# Side-chain substitutions in a minibinder against holo-[acyl-carrier-protein] synthase

The target was holo-[acyl-carrier-protein] synthase from Hyphomicrobiales: MLLIGIGLDLVEIPQFRALYALDDIVVLGRVFSPFELGEAANSTSQIDRLAGRFAAKEAVLKVLGGLQQGTAMTEIEIRASAGQPTIHLSGQAALRAKEMQIKSWLLSITHTQNAAAAVVIASG

The starting design was a 64-residue minibinder: METPEEFAARLAARVRALADASPYLTEAEKEGYHRYVDEISGWPPDELADLLIYRIFRIRLGEK

Co-folded model of the target and the binder:
């Protein structure tokens, strides 16, 4: 097992809430998959969960070298089934990870009232 | 109903406006965002929209 990269991101929740409150539901659907949006809609803390997932997506992108042409943010899906969040890649994001010989991801998300943070470790 | 081209144009205008209004960007960085939008304007609308949405989030959240 080789450690290939580490990514870290912090999202200020009030600023994320301002983005979420804009009439940009089409934009949100280009950032979050239908699964991610549906999963969050079943929670009273929906914005906090989405902010944490955005931080996780950004942390993954820092490992992958940023968002490239042909890659969508929905290709980096953060699932929180069974309590612990996991990373699921598709499309160009998955191809990029394969090119980098990444075989597994570790993810941790935490938040306060005002911030969400995520750290990812990519290993091959 | 908004066409893919109209959607991408609206997002491009939003990136320009957010960059111009940002308290964190220098004038050179603002000009850089305008040039970036110009340079990608010929891309397929869906790919253009995805990149522009990412930039909206980065500018709004203060991430570089």
């Amino acid at each position: 097992m080789l450690l290939i990269g580490i990514g870290l991101d912090l999202v200020e929740i009030p600023q994320f809430r301002a983005l979420y409150a804009l009439d940009d539901i089409v934009v949100l659907g280009r950032v979050f998959s239908p699964f991610e949006l549906g999963e969050a809609a079943n929670s009273t803390s929906q914005i906090d969960r989405l902010a944490g997932r955005f931080a996780a997506k950004e942390a993954v992108l820092k490992v992958l070298g940023g968002l490239q042409q042909g890659t969508a943010m929905t290709e980096i899906e953060i699932r929180a089934s069974a309590g612990q969040p996991t990373i699921h890649l598709s499309g160009q994001a998955a191809l990029r990870a394969k090119e980098m010989q990444i075989k597994s991801w570790l993810l941790s998300i935490t938040h306060t009232q005002n911030a969400a943070a995520a750290v990812v470790i990519a290993s091959g | 109903m908004e066409t893919p081209e109209e959607f991408a144009a609206r997002l491009a205008a939003r990136v320009r406006a957010l960059a111009d209004a940002s308290p964190y960007l220098t004038e050179a960085e603002k000009e850089g965002y305008h040039r970036y939008v110009d340079e990608i304007s010929g891309w397929p609308p869906d790919e253009l929209a995805d990149l522009l949405i990412y930039r909206i989030f980065r500018i709004r959240l203060g991430e570089k």

The site on the target combined nonpolar helical residues, including F16, L19, V27, V31 and F54, with charged ones such as D9, R30 and E58, and a loop running from L67 to A72. The binder met this surface mainly with helix 3, supported by helix 1 and nearby loops.

All structures and changes in binding described here were computed, not measured. Each variant was made from the best design so far and compared with it, and every substitution was in the binder.

## Variant 1: W43H

Were the binder to take on W43H, the predicted result would be little change in binding. Like tryptophan, histidine at this loop position rested against target Q69. It added a hydrogen bond to that residue while binder E47 lost its own, perhaps an even trade. The starting design was kept.

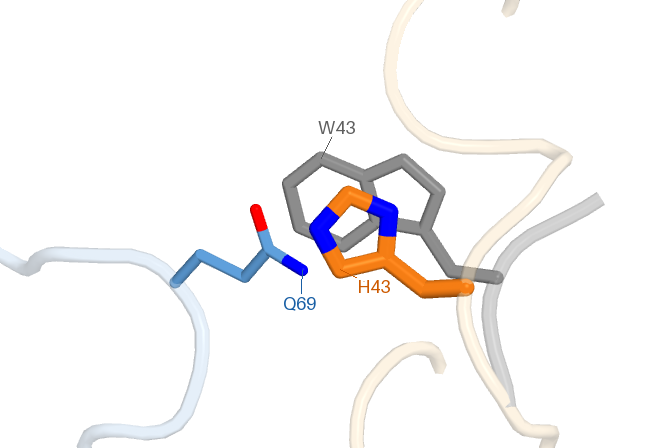
W43H beside target Q69, with the old side chain in gray, the new one in orange and the target in blue. Dashes in these pictures mark polar contacts in a single prediction; the text follows the consensus of the predictions, so the two can differ.

## Variant 2: D50L

Under D50L, the modelled interface became weaker. The aspartate on helix 3 had formed a salt bridge with target R30 and touched target A72. Leucine cannot pair with a charge, a plausible cause, although the variant could not be placed reliably enough to read its contacts. D50 stayed.

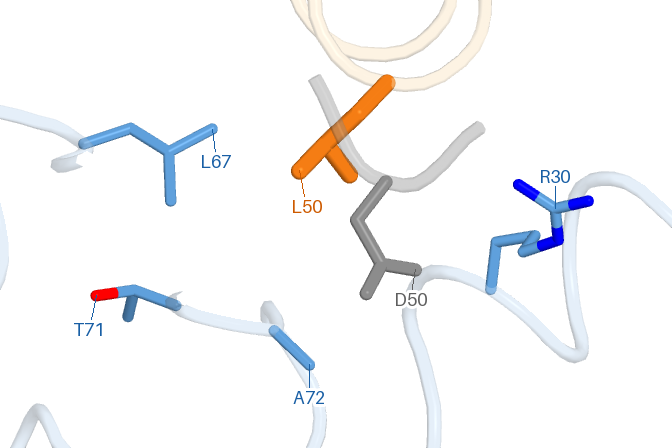
D50L with target R30, L67, T71 and A72.

## Variant 3: Y24K

Y24K was expected to leave the complex essentially unchanged. The loop tyrosine had no consistent contact with the target, and lysine only grazed target Q15, so there was probably little to gain or lose. The substitution was not kept.

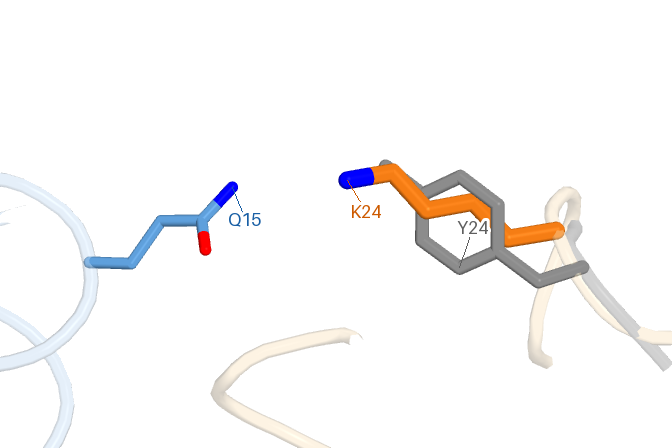
Y24K near target Q15.

## Variant 4: R60A

In the presence of R60A, predicted binding appeared greatly enhanced. Alanine on helix 3 preserved the arginine's contact with target L19, and binder R14 gained a salt bridge to target D23. Removing a long, charged side chain beside a nonpolar residue may have let the binder settle more comfortably. This became the best design so far.

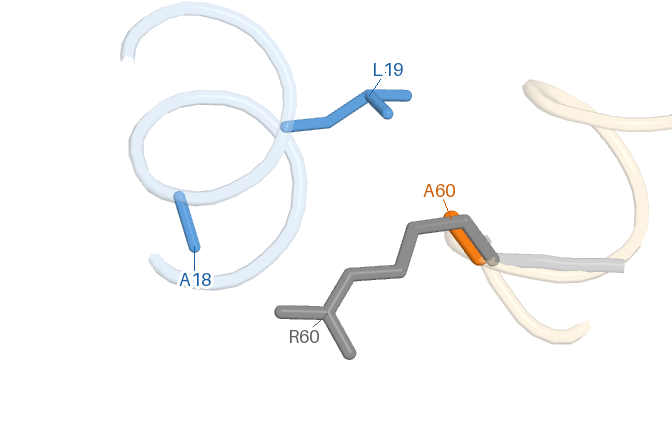
R60A beside target A18 and L19.

## Variant 5: F57W and A60L

Were the binder to take on F57W and A60L, the predicted result would be a large loss of binding. On helix 3, tryptophan kept the phenylalanine's contacts with target F16, L19, V31 and F54 and also reached L28 and F32. Leucine, like alanine, touched target L19. Enlarging two neighbors may have crowded the interface despite the added contacts, but their effects could not be separated. Neither was kept.

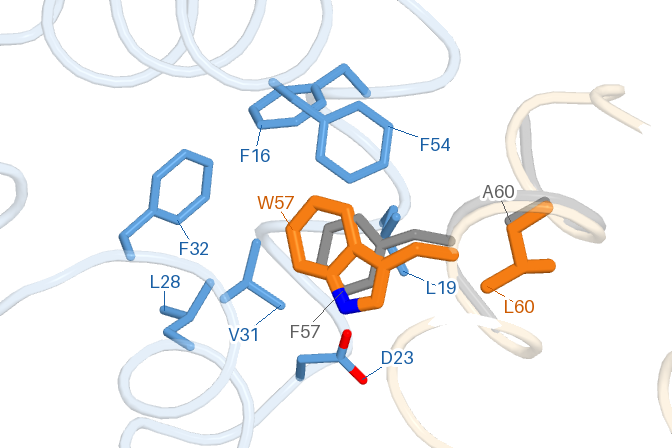
F57W and A60L among target F16, L19, L28, V31, F32 and F54.

## Variant 6: D50T

Under D50T, the computed interface weakened. Threonine still touched target A72, but replaced the salt bridge to target R30 with a hydrogen bond. Together with the leucine result, this suggested that the negative charge mattered and that polarity alone could not replace it. Aspartate was retained.

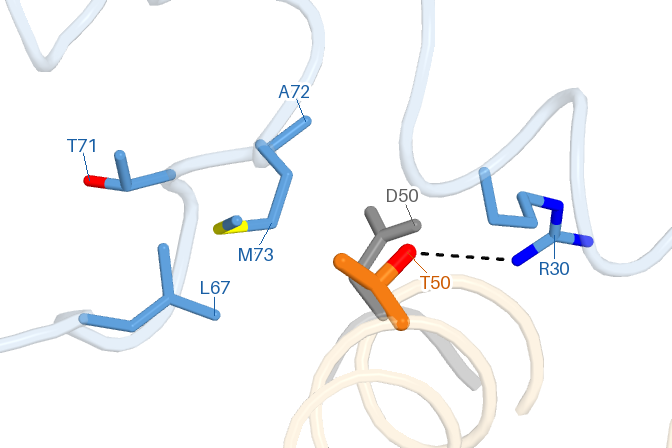
D50T with target R30, A72 and nearby residues.

## Variant 7: F7G

F7G was expected to weaken the complex. The ring on helix 1 had covered target V26 and V27, whereas glycine made no lasting contact. Binder A49 came to rest against target R30, apparently without making up for the lost packing. Glycine may also have loosened the helix. F7 stayed.

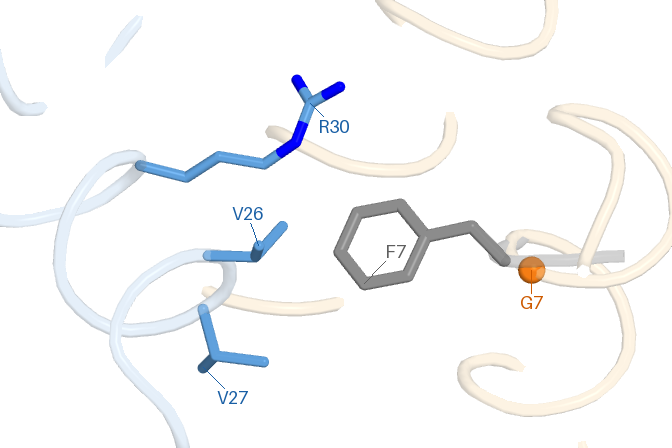
F7G opposite target V26, V27 and R30.

## Variant 8: R58Y

In the presence of R58Y, modelled binding appeared largely unaffected. The arginine on helix 3 had formed a salt bridge with target E58, and tyrosine lay against that glutamate instead. Either the packing compensated or this bridge contributed little. The best design so far kept its arginine.

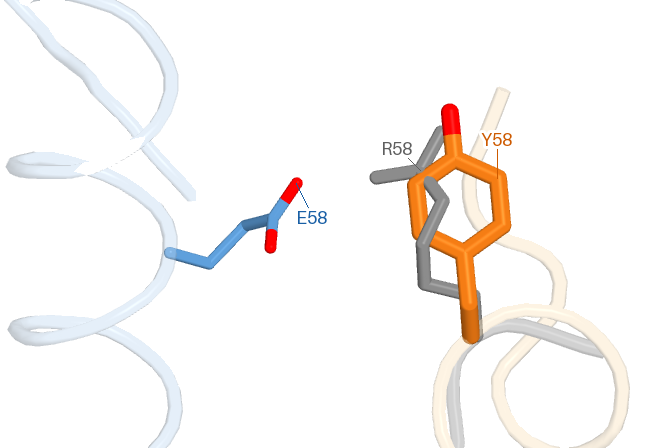
R58Y beside target E58.

## Variant 9: E47P and Y54Q

Were the binder to adopt E47P and Y54Q, predicted binding would fall sharply. On helix 3, E47 had hydrogen-bonded to target Q69 and touched G70, while proline held no stable contact. Binder Y54 had hydrogen-bonded to target E58 and nestled among target E58, L61, L67 and M73, but glutamine merely brushed the last two. Either loss, or proline's constraint on the backbone, could have contributed. Both substitutions were set aside.

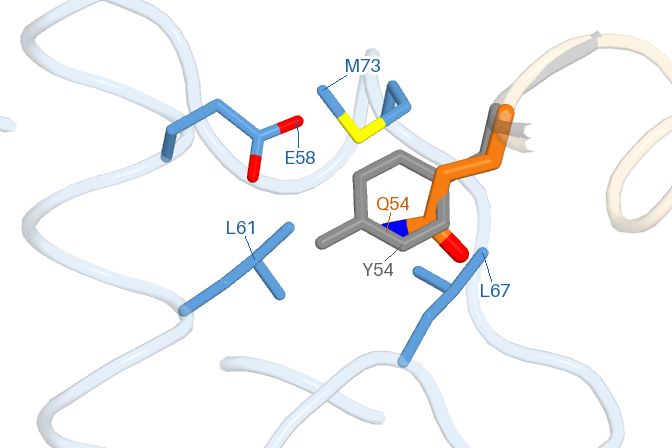
Y54Q among target E58, L61, L67 and M73.

## Variant 10: L61N

Under L61N, the predicted interface became weaker. This leucine near the end of helix 3 had contacted target V11, Q15, F16, L19 and F54. Asparagine kept only V11 and added a hydrogen bond to the backbone of target E12, while binder Y54 lost its bond to target E58. The new polar contact seemed a poor exchange for broad nonpolar packing, and leucine stayed.

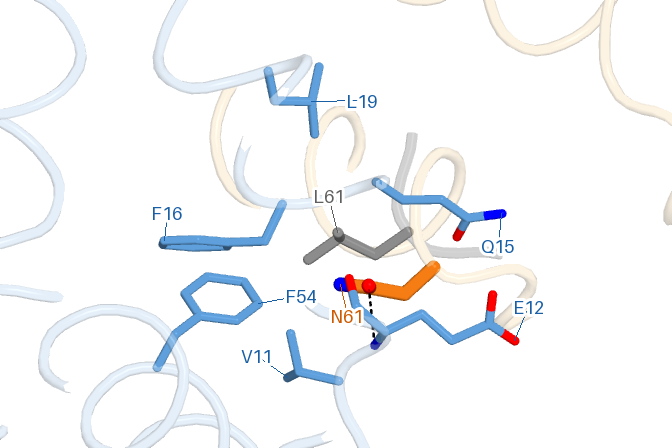
L61N with target V11, E12, Q15, F16, L19 and F54.

## Variant 11: Y54V

Y54V was expected to weaken the complex severely. Valine still touched target L67 and M73 but no longer reached target E58 or L61, and binder D46 lost its salt bridge to target R30. The short, branched side chain probably could not span a pocket where tyrosine supplied both packing and a hydrogen bond. Y54 was retained.

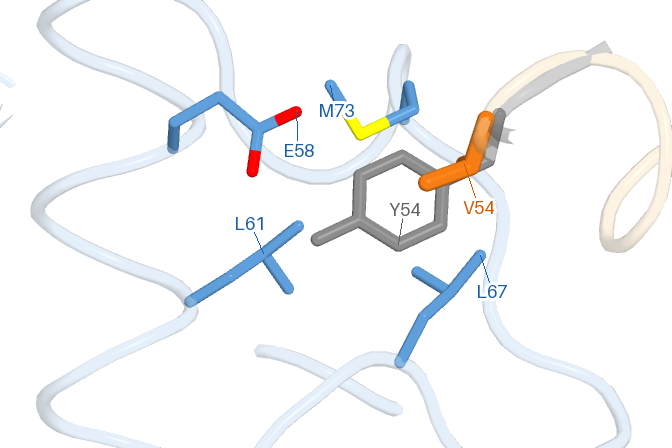
Y54V facing target E58, L61, L67 and M73.

## Variant 12: F57I

In the presence of F57I, computed binding appeared greatly diminished. Isoleucine remained against target L19, V31 and F54 but lost target F16. Nonpolar character alone seemed insufficient here, and the reach and flat shape of the ring probably mattered too. F57 stayed.

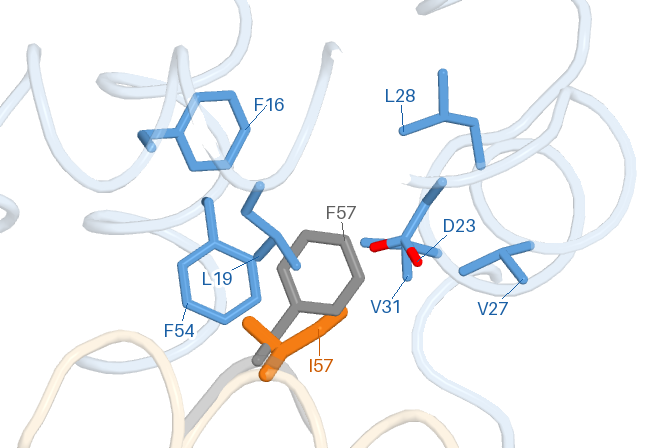
F57I with target F16, L19, V31, F54 and their neighbors.

## Variant 13: F7W and Y54F

Were the binder to take on F7W and Y54F, the expected result would be a large loss of binding. Tryptophan kept target V26 but exchanged V27 for R30. Phenylalanine preserved the tyrosine's packing but, lacking a hydroxyl, lost the hydrogen bond to target E58, against which binder R58 now leaned. The missing hydroxyl was a plausible cause, but so was the larger ring on helix 1. Neither change was carried forward.

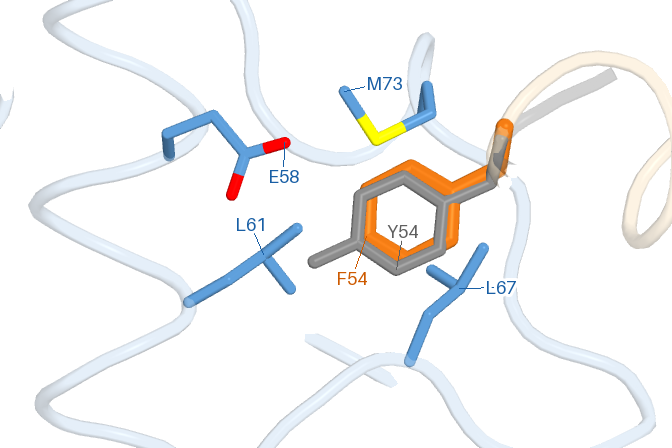
Y54F among target E58, L61, L67 and M73.

## Variant 14: R14K

Under R14K, the modelled interface grew weaker. Both side chains on helix 1 formed a salt bridge with target D23, so the contacts did not explain the difference. Arginine's broader charged group may have offered better geometry. R14 was kept.

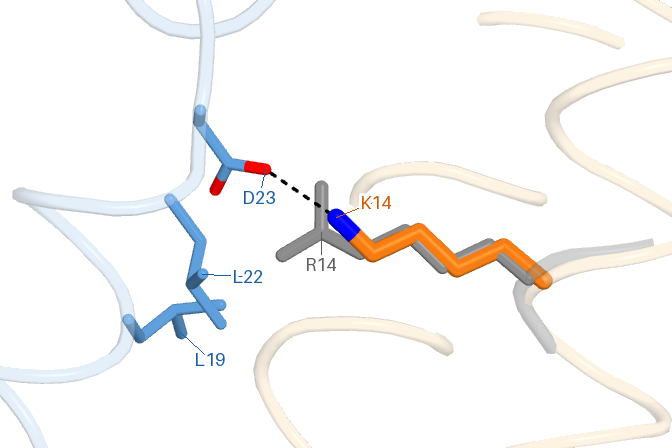
R14K near target L19, L22 and D23.

## Variant 15: D50W

D50W was expected to weaken the complex greatly. It removed the charge that had paired with target R30 and put a bulky ring at a position that had touched target A72. No dependable bound arrangement emerged, so crowding on top of the lost salt bridge remained an inference. D50 stayed.

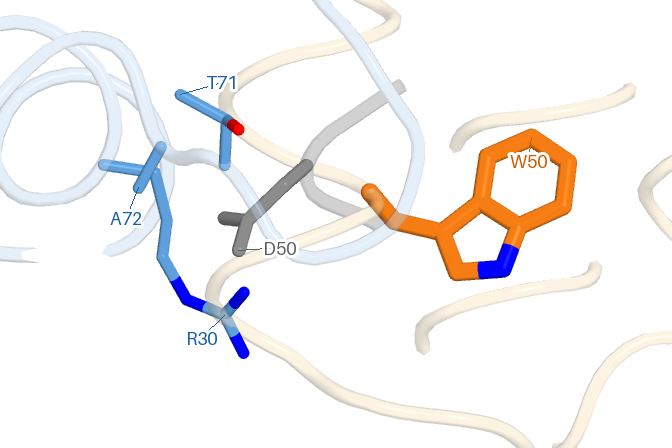
D50W laid onto the earlier design's pose, with target R30, T71 and A72.

## Variant 16: I53Y

In the presence of I53Y, predicted binding appeared much diminished. The isoleucine on helix 3 had sat against target V27 and R30. Tyrosine may have been too large for that space, although the variant's placement was too uncertain to show this. It was set aside.

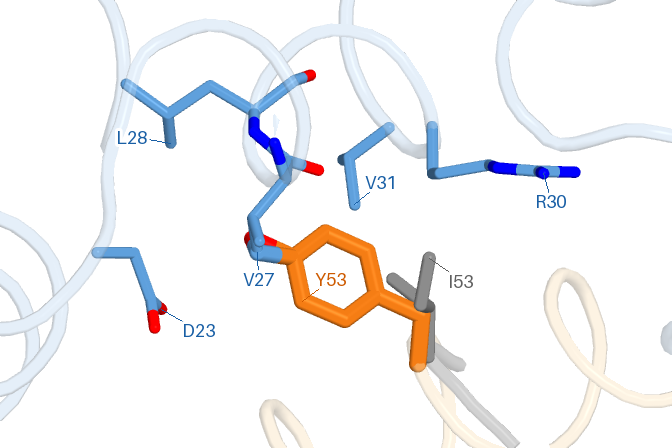
I53Y with target V27, R30 and surrounding residues.

## Variant 17: R14I

Were the binder to adopt R14I, computed binding would drop steeply. Isoleucine lost the salt bridge to target D23 and found no regular partner, while binder F7 lost contact with target V27. Lysine had kept the bridge at a smaller cost, which suggested that positive charge helped anchor helix 1. Arginine remained.

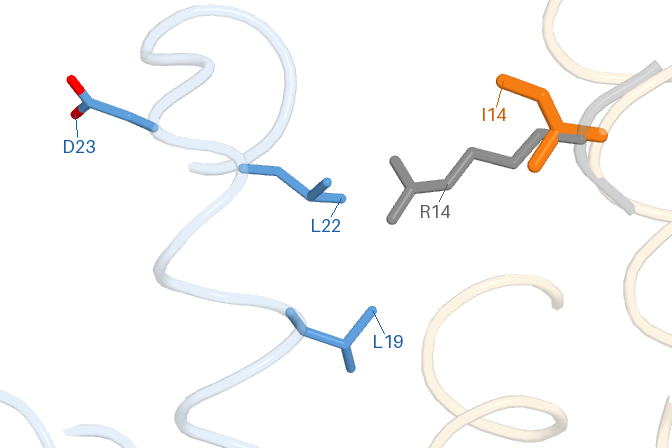
R14I near target L19, L22 and D23.

## Variant 18: I53V and E63K

Under I53V and E63K, the predicted interface became stronger. Valine kept the isoleucine's contacts with target V27 and R30. In the binder's terminal loop, E63 had sat near the negative charges of target D9 and E58, whereas lysine formed a salt bridge with D9 and a hydrogen bond to the backbone of target L10. Turning repulsion into attraction was a plausible explanation, but neither substitution was tested alone. Both entered the best design so far.

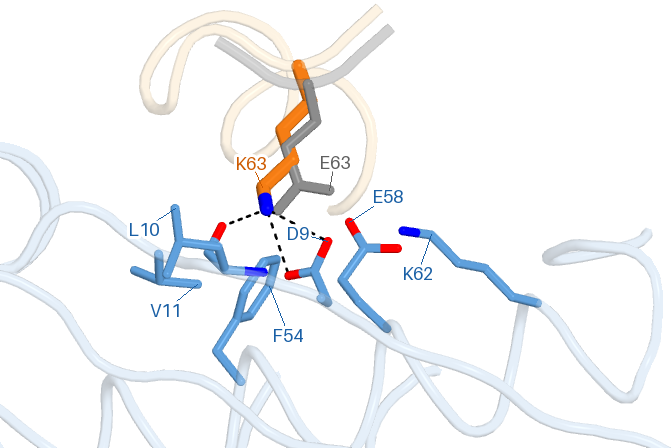
E63K with target D9, L10, E58 and nearby residues.

## Variant 19: L51Q

L51Q was expected to strengthen the complex. The leucine on helix 3 had rested against target L67, and glutamine instead hydrogen-bonded to that residue's backbone. Binder W43 also gained a hydrogen bond to target Q69. Loops often leave backbone groups available, which may explain why an amide suited this spot. The substitution was kept.

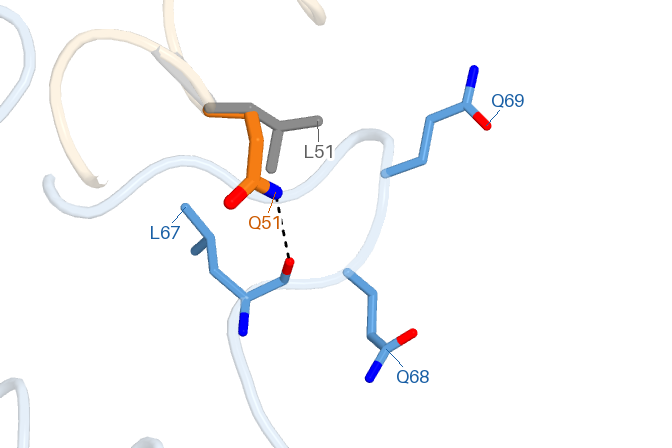
L51Q beside target L67, Q68 and Q69.

## The final design and what the target favored

The best design overall was variant 19, which carried L51Q, I53V, R60A and E63K. Its interface was modelled with confidence, and its predicted binding was far better than that of the starting design.

Final sequence: METPEEFAARLAARVRALADASPYLTEAEKEGYHRYVDEISGWPPDELADQLVYRIFRIALGKK

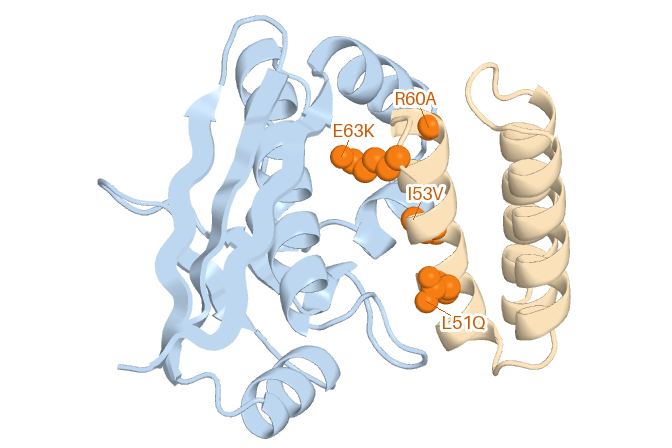
The whole final complex, with the target in pale blue, the binder in pale orange and the side chains that differ from the start as orange spheres.

The predictions favored a closely fitted core on binder helix 3. F57 and L61 of the binder covered the nonpolar patch around target F16, L19 and F54, while binder Y54 combined aromatic packing with a hydrogen bond to target E58. On helix 1, the F7 ring covered target V26 and V27. Beside this core, modest side chains were preferred, with alanine at binder position 60 and valine or isoleucine at 53.

Around the core, the predictions favored complementary polar groups: aspartate at binder position 50 for target R30, arginine at 14 for target D23, and glutamine at 51 for the backbone of target L67. Lysine at 63, facing target D9, was favored in combination with valine at 53. Binder positions 24, 43 and 58 each tolerated the one alternative tried.

The changes to avoid, according to the predictions, were shrinking the rings at binder positions 7, 54 and 57, placing a small polar residue at 61, removing the charge at 50, replacing the arginine at 14, and putting a bulky side chain at 53 or an arginine at 60.